# Mutating a minibinder against cyclic pyranopterin monophosphate synthase

The target is bacterial cyclic pyranopterin monophosphate synthase.

Target sequence: MIDVSQKDIAVRTAAARGAIVLGTESCEALRDGKCKKGDVLTTARLAAVGAAKQTPQIIPLCHPVLIESVKVDFDLDENAQSVTATVTVKSQGKTGVEMEALCGVCLACLTIYDMLKYTGKAMTIQEVCLLEKTGGKSGDYKRNN

Starting binder: MTRKERRIRAVKLLIAFAQELYDEAQQGRGPMKDYTDAEHERIQRILRRWLADVEAEPDDDDQ

A model of the two together, with the target as the first chain:
Amino acid sequence: MIDVSQKDIAVRTAAARGAIVLGTESCEALRDGKCKKGDVLTTARLAAVGAAKQTPQIIPLCHPVLIESVKVDFDLDENAQSVTATVTVKSQGKTGVEMEALCGVCLACLTIYDMLKYTGKAMTIQEVCLLEKTGGKSGDYKRNN
Amino acid sequence: MTRKERRIRAVKLLIAFAQELYDEAQQGRGPMKDYTDAEHERIQRILRRWLADVEAEPDDDDQ
Repeated sequence: MIDVSQKDIAVRTAAARGAIVLGTESCEALRDGKCKKGDVLTTARLAAVGAAKQTPQIIPLCHPVLIESVKVDFDLDENAQSVTATVTVKSQGKTGVEMEALCGVCLACLTIYDMLKYTGKAMTIQEVCLLEKTGGKSGDYKRNN
Repeated sequence: MTRKERRIRAVKLLIAFAQELYDEAQQGRGPMKDYTDAEHERIQRILRRWLADVEAEPDDDDQ
């Protein structure tokens, strides 16, 4: 756990992205809104918000933060049979929120997996990464890929 | 607890969580404060329809 007692309070943002590659039946169930377990993306959005809030309780070296906003966006690519989740977190505090964004993405993808696994288990969560972060003294980060 | 009962409980917990987020947002607070009232109400409508659907399912689950 990093010592933050000497850090300035600042507006902090972070955005992370991840994808889940579905099978044909899973992709059809999601696209058509016919998942037997309920509304997949609504549930995944709520899971991502919950995960962002719970991050300090899950990631041992994270400091507690007061989250000001969590934005969750989904993009279904039918050709690739994948859903991309993007989670953007904003806070005001002494530490960044990149882990909150990453945890949000991970739990969004895990929730999609859980709700669609009745159609098959061959889904893959992949390419979970930080896209950008702002507000730290060491400068901003922006992913080139 | 039956499979149907577990699902009902889970959906009710999601509804309660979504309502907590909406209540905070109406006060200008919380992680979903930047979502509109319409977006929050849509989430509630989706979840309550889901609850009604599960409640209407037969109780003949083997689990």

All structures and changes in binding described here are computed, and none has been checked by experiment.

## 1. R7E+I46A

The variant R7E+I46A gives a predicted gain and becomes the parent. In the binder's first helix, Arg7 hydrogen-bonds to the backbone of target Lys36, whereas Glu7 forms a salt bridge with target Lys37. In the second helix, Ala46 keeps the isoleucine's contact with target Asp39 but lets go of Thr42. Binder Ile43 gains contact with target Leu46, while binder Trp50 loses a hydrogen bond. Charge pairing plausibly helps, although the two mutations cannot be judged separately.

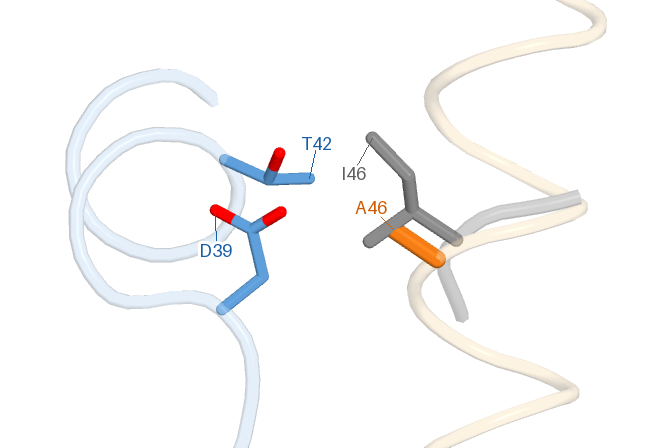
I46A beside target Asp39 and Thr42, with the old side chain gray, the new one orange and target residues blue. Dashes in these pictures mark polar contacts in a single prediction; the discussion ignores those that don't recur across predictions.

## 2. K33S+L47E

K33S+L47E causes a large predicted loss. In the parent, loop residue Lys33 hydrogen-bonds to the backbone of target Glu68, and Leu47 in the second helix only grazes target Leu46. The variant has no reliable bound structure, and these modest contacts do not explain so large an effect.

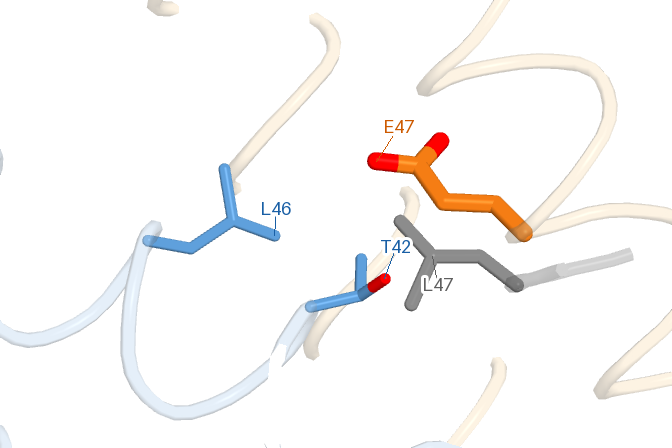
L47E near target Thr42 and Leu46.

## 3. L14W+L21D

With L14W+L21D, predicted affinity is far lower. In the binder's first helix, Leu14 brushes target Thr43 and Leu46, while Leu21 rests against target Val49. The variant cannot be placed with confidence. A carboxylate is probably a poor partner for valine, and tryptophan may be hard to accommodate.

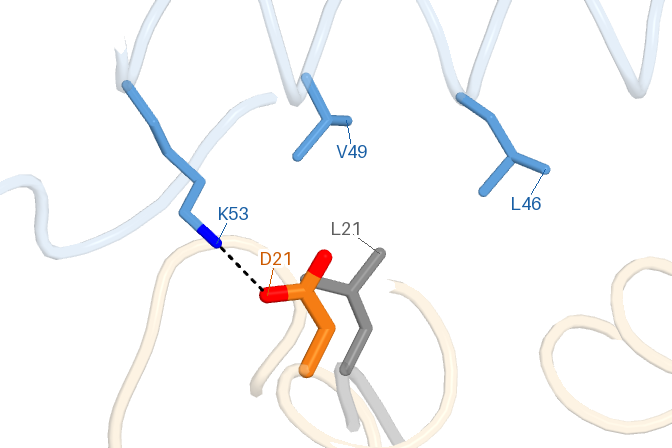
L21D with target Leu46, Val49 and Lys53.

## 4. E7W+I43L

E7W+I43L is computed to be strongly unfavorable, and no dependable complex emerges. Tryptophan removes the charge that pairs binder Glu7 with target Lys37. Leucine preserves the hydrophobicity of binder Ile43 but branches differently, which may alter its fit against target Thr42 and Leu46.

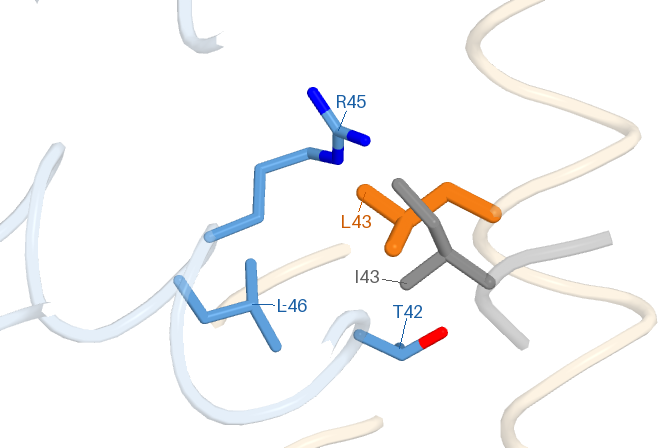
I43L beside target Thr42, Arg45 and Leu46.

## 5. D34S+I43Y

The predicted effect of D34S+I43Y is sharply negative, leaving the binding geometry uncertain. Asp34 in the binder's loop has only marginal contact with target Ser69, whereas binder Ile43 sits against target Thr42 and Leu46. An ill-fitting aromatic ring is one possible cause, though the loop mutation may contribute.

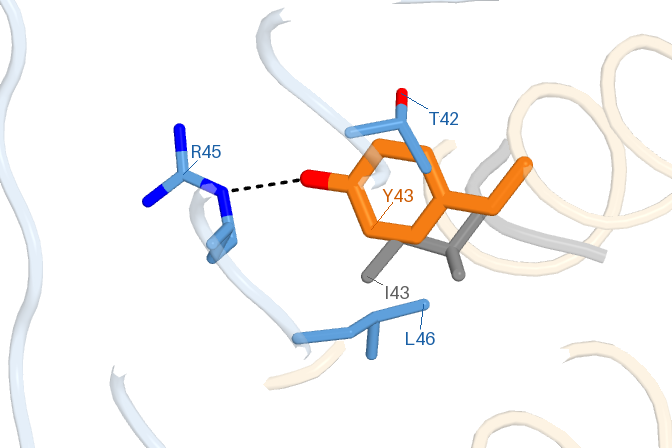
I43Y with target Thr42, Arg45 and Leu46.

## 6. L14Y+F17Y+L21V+I43P

A large predicted loss follows L14Y+F17Y+L21V+I43P, with no trustworthy bound arrangement. All four parent residues face one target helix, with binder Phe17 covering target Leu46 and Gly50. The mutations add hydroxyl groups to this largely nonpolar face and shorten the partner of target Val49. Proline may also distort the binder's second helix.

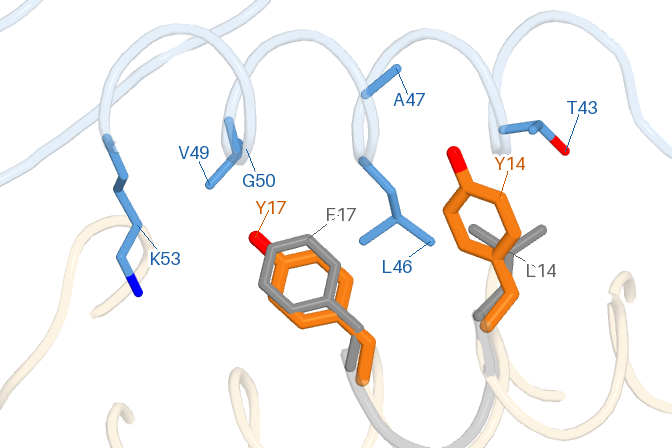
F17Y+L14Y with target Thr43, Leu46, Ala47, Val49, Gly50 and Lys53.

## 7. P31Y+A46Q

Predicted affinity is much lower for P31Y+A46Q, whose placement is unresolved. The parent's loop residue Pro31 nestles among target Val49, Lys53 and Val70 and shares a backbone hydrogen bond with Val70. Proline's rigidity may hold the loop in a shape that tyrosine cannot maintain. Glutamine also puts a longer, polar side chain where binder Ala46 meets target Asp39.

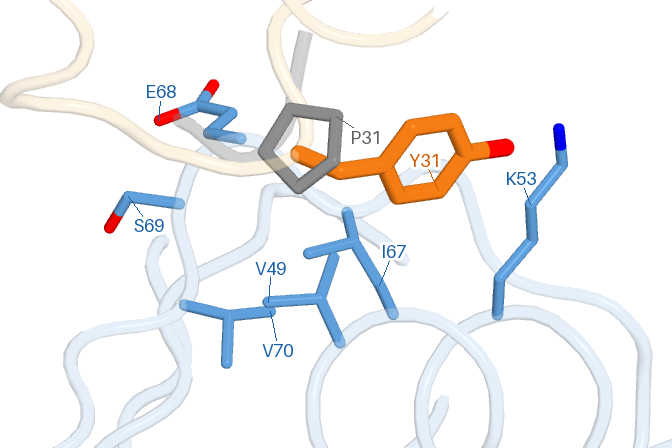
P31Y with target Val49, Lys53 and Ile67 through Val70.

## 8. L14V+L21F

L14V+L21F is computed to be highly unfavorable. Binder Val14 now presses on target Thr43, and Phe21 reaches target Leu46 as well as Val49. Binder Glu24 gains a salt bridge with target Lys53. However, binder Tyr35 loses its packing against target Arg45 and trades a hydrogen bond to the Val72 backbone for one to Val70. The contacts do not clearly explain the result, but they show that new interactions need not improve a design.

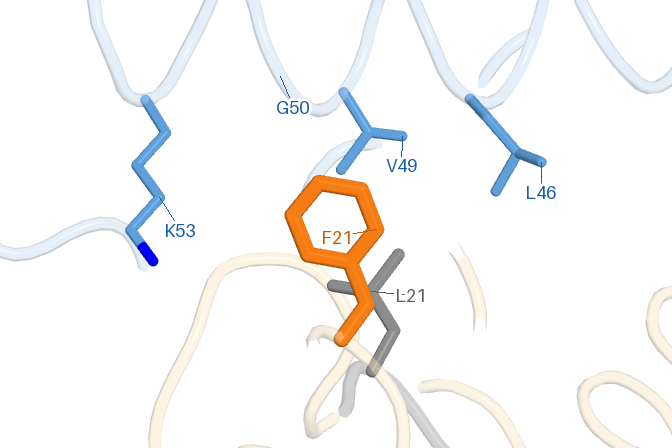
L21F with target Leu46, Val49, Gly50 and Lys53.

## 9. K12R+L13K+L47E+R48E

K12R+L13K+L47E+R48E has a positive predicted effect, and all four mutations are carried forward. Where binder Leu47 only skims target Leu46, Glu47 lies against it and hydrogen-bonds to target Thr43. Glutamate seems suited to this mixed surface, offering methylene groups to the leucine and a carboxylate to the threonine. Binder Glu20 also gains a salt bridge with target Lys53.

Binder positions 12, 13 and 48 make no lasting target contact but may act indirectly. L47E cannot take sole credit, especially as it is also part of variant 2.

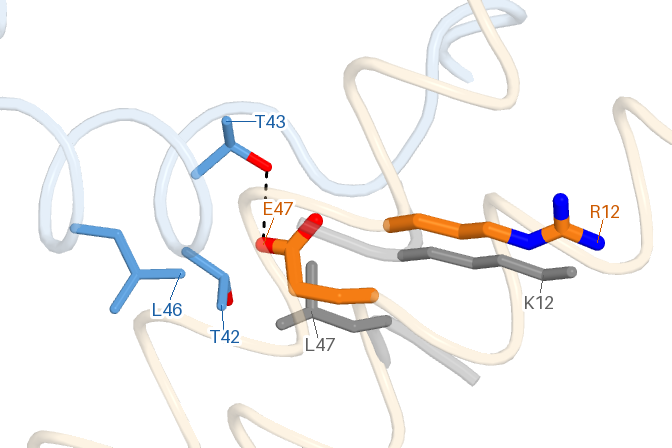
L47E+K12R, shown with target Thr42, Thr43 and Leu46.

## 10. E20K+K33F

E20K+K33F brings a steep predicted loss and no credible docked structure. Reversing the charge of binder Glu20 removes its pairing with target Lys53 and may introduce repulsion. Phenylalanine, replacing the binder lysine that bonds to the target's Glu68 backbone, has no side-chain hydrogen-bond donor.

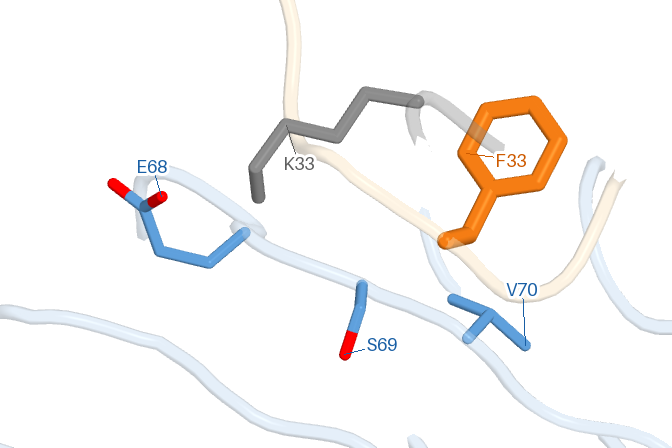
K33F near target Glu68, Ser69 and Val70, with the variant superimposed on the parent's pose.

## 11. G30N+E47S

For G30N+E47S, the predicted effect is strongly negative, and the complex is poorly defined. Serine may be too short to span target Thr43 and Leu46 as binder Glu47 does. Binder Gly30 lightly touches target Ile67 and Glu68, and its backbone freedom could matter to the loop.

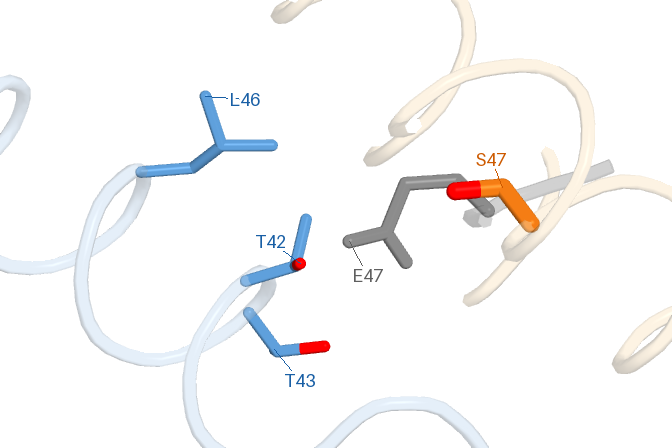
E47S beside target Thr42, Thr43 and Leu46.

## 12. K33S+D53N

Predicted affinity is higher with K33S+D53N, which becomes the parent. Binder Ser33 retains the hydrogen bond to the backbone of target Glu68. Next to it, binder Asp34 gains a hydrogen bond to target Ser69, and binder Tyr35 settles against target Lys71. Binder position 53 has no stable target contact before or after.

The smaller serine may help the loop lie along the target strand. The parent now holds both mutations of variant 2, so their effect appears to depend on the surrounding sequence.

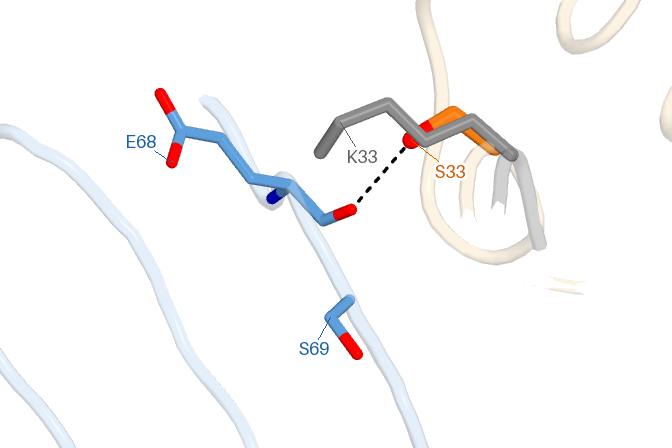
K33S beside target Glu68 and Ser69.

## 13. Y35L+I43A

Y35L+I43A is computed to be very unfavorable, without a reliable binding mode. Leucine lacks the ring and hydroxyl of binder Tyr35, which lies on target Lys71 and hydrogen-bonds to the Val70 backbone. Alanine removes most of the surface that binder Ile43 offers target Thr42 and Leu46. Either change could undermine the interface.

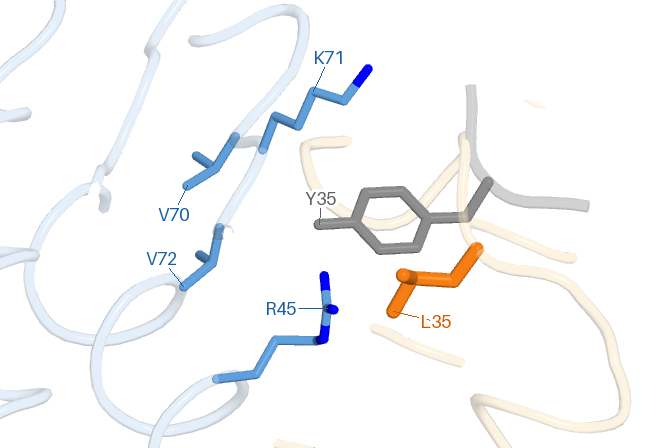
Y35L with target Arg45, Val70, Lys71 and Val72.

## 14. E39D+A46W

The variant E39D+A46W shows a large predicted loss and cannot be positioned reliably. Binder Glu39 has no persistent target contact, while binder Ala46 fits against target Asp39 and Thr42. Crowding by tryptophan is therefore the likelier explanation, though aspartate may also weaken the helix.

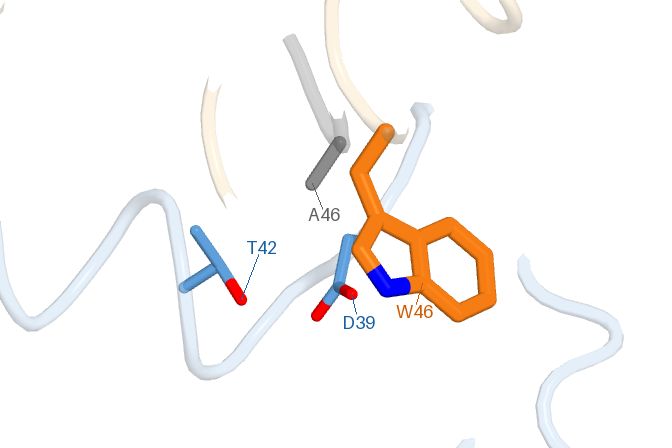
A46W near target Asp39 and Thr42, with the variant overlaid on the parent's pose.

## 15. A46G+E47L

Predicted affinity is lower with A46G+E47L. Binder Gly46 gives up alanine's contacts with target Asp39 and Thr42. Leu47 loses the hydrogen bond to target Thr43 and hardly reaches target Leu46. Binder Phe17 regains contact with that leucine, but the salt bridge from binder Glu7 disappears. The second helix appears less well seated.

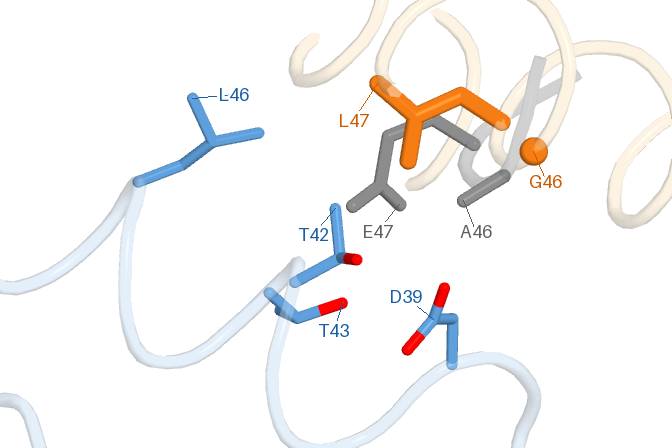
E47L+A46G with target Asp39, Thr42, Thr43 and Leu46.

## 16. E7R+L14D

E7R+L14D has a strongly negative predicted effect. Restoring binder Arg7 breaks the salt bridge with target Lys37, although binder Arg3 no longer sits close to that like charge. Binder Asp14 grazes target Thr43 and Leu46 just as leucine does, but a charge beside this nonpolar patch may be costly to desolvate.

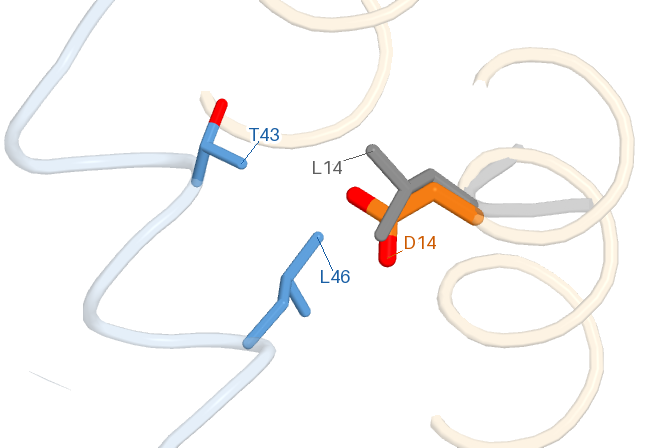
L14D near target Thr43 and Leu46.

## 17. L14A+L21I+S33T+R49A

With L14A+L21I+S33T+R49A, predicted affinity is far lower, and the binder shifts on the target. Both alanines lose their predecessors' light contacts, Ile21 meets target Leu46 instead of Val49, and Thr33 lacks the bond to target Glu68. Binder Met32 and Asp34 now engage target Arg45, while binder Glu7 loses its salt bridge. The new contacts apparently do not compensate for the old.

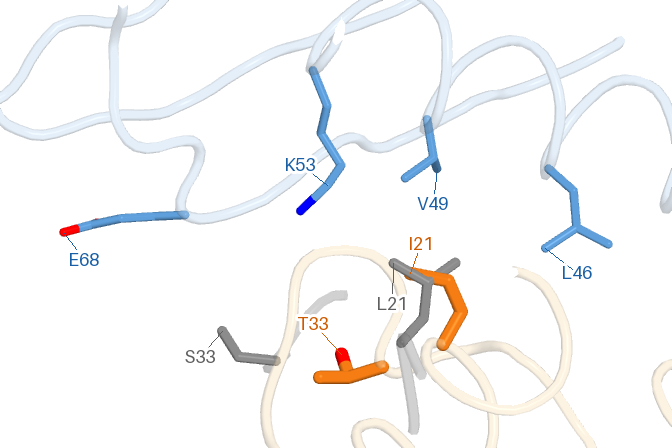
L21I+S33T with target Leu46, Val49, Lys53 and Glu68.

## 18. I43H+W50L

I43H+W50L produces a large predicted loss, again with a displaced binder. Binder His43 keeps the contacts with target Thr42 and Leu46 and adds a hydrogen bond to Thr43. Binder Trp50 spans target Lys37, Gly38, Thr43 and Met115, but Leu50 reaches only Lys37, and binder Glu7 loses its salt bridge. Removing the broad indole may release this end of the interface.

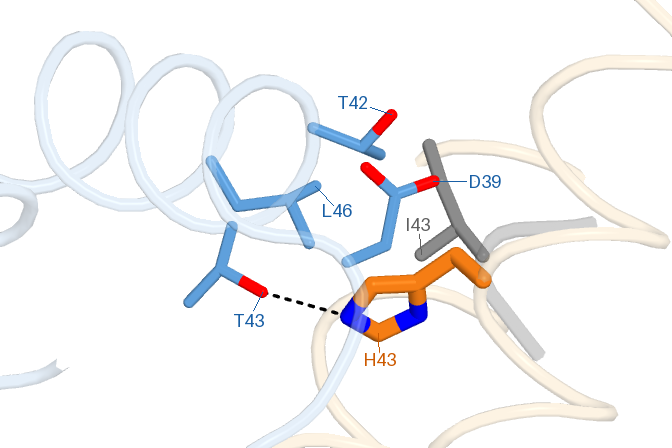
I43H with target Asp39, Thr42, Thr43 and Leu46, the parent superimposed on the variant's pose.

## 19. S33P+E47L

S33P+E47L is computed to be strongly unfavorable. Binder Pro33 touches target Ser69 but cannot donate serine's hydrogen bond to Glu68. Binder Pro31 loses its packing on target Val70, and binder Asp34 its bond to Ser69. Leu47 again forfeits the bond to target Thr43. Variant 15 shares E47L and has a smaller predicted loss, suggesting that disturbing the loop adds a cost.

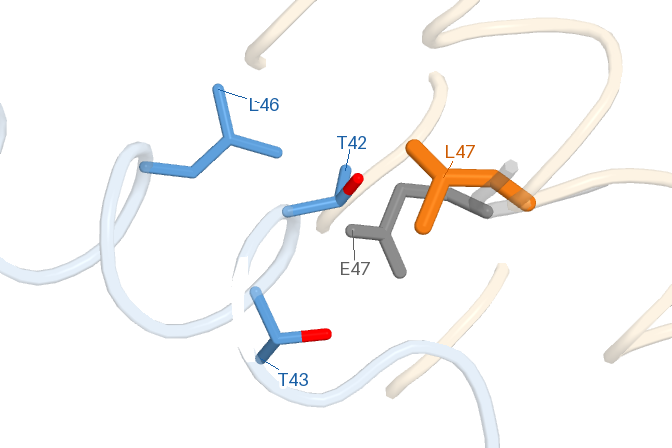
E47L beside target Thr42, Thr43 and Leu46.

## The final design and what the target wants

The best design is variant 12, which carries R7E+K12R+L13K+K33S+I46A+L47E+R48E+D53N. Its predicted affinity is far higher than that of the starting binder, and its interface is modelled with confidence.

Final sequence: MTRKEREIRAVRKLIAFAQELYDEAQQGRGPMSDYTDAEHERIQRAEERWLANVEAEPDDDDQ

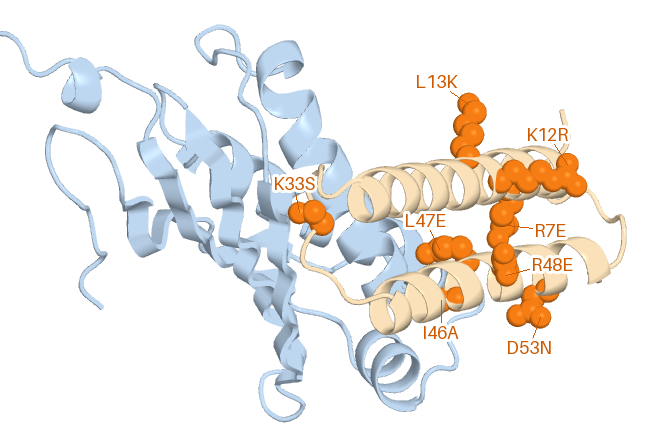
The final complex, with the target pale blue, the binder pale orange and side chains that differ from the start as orange spheres.

Because every variant combines mutations, preferences at single positions are inferences. In the binder's first helix, the predictions favor nonpolar Phe17, Ala18 and Leu21 over target Leu46, Val49 and Gly50, with Leu14 retained nearby. They also favor an acidic Glu7 opposite target Lys37.

In the binder's loop, they favor Pro31 and Met32 against target Val49, followed by Ser33, Asp34 and Tyr35, which hydrogen-bond along the target strand from Glu68 to Val70. In the second helix, they favor branched Ile43 and small Ala46 on target Thr42, Glu47 bridging target Thr43 and Leu46, and broad, aromatic Trp50 reaching target Met115.

The binder changes to avoid are those that accompany predicted losses: replacing Leu14, Leu21 or Ile43, even conservatively; removing the rings of Pro31, Tyr35 or Trp50; putting glycine, glutamine or tryptophan at position 46; placing proline at position 33; and turning the acidic partners of target lysines into positive charges.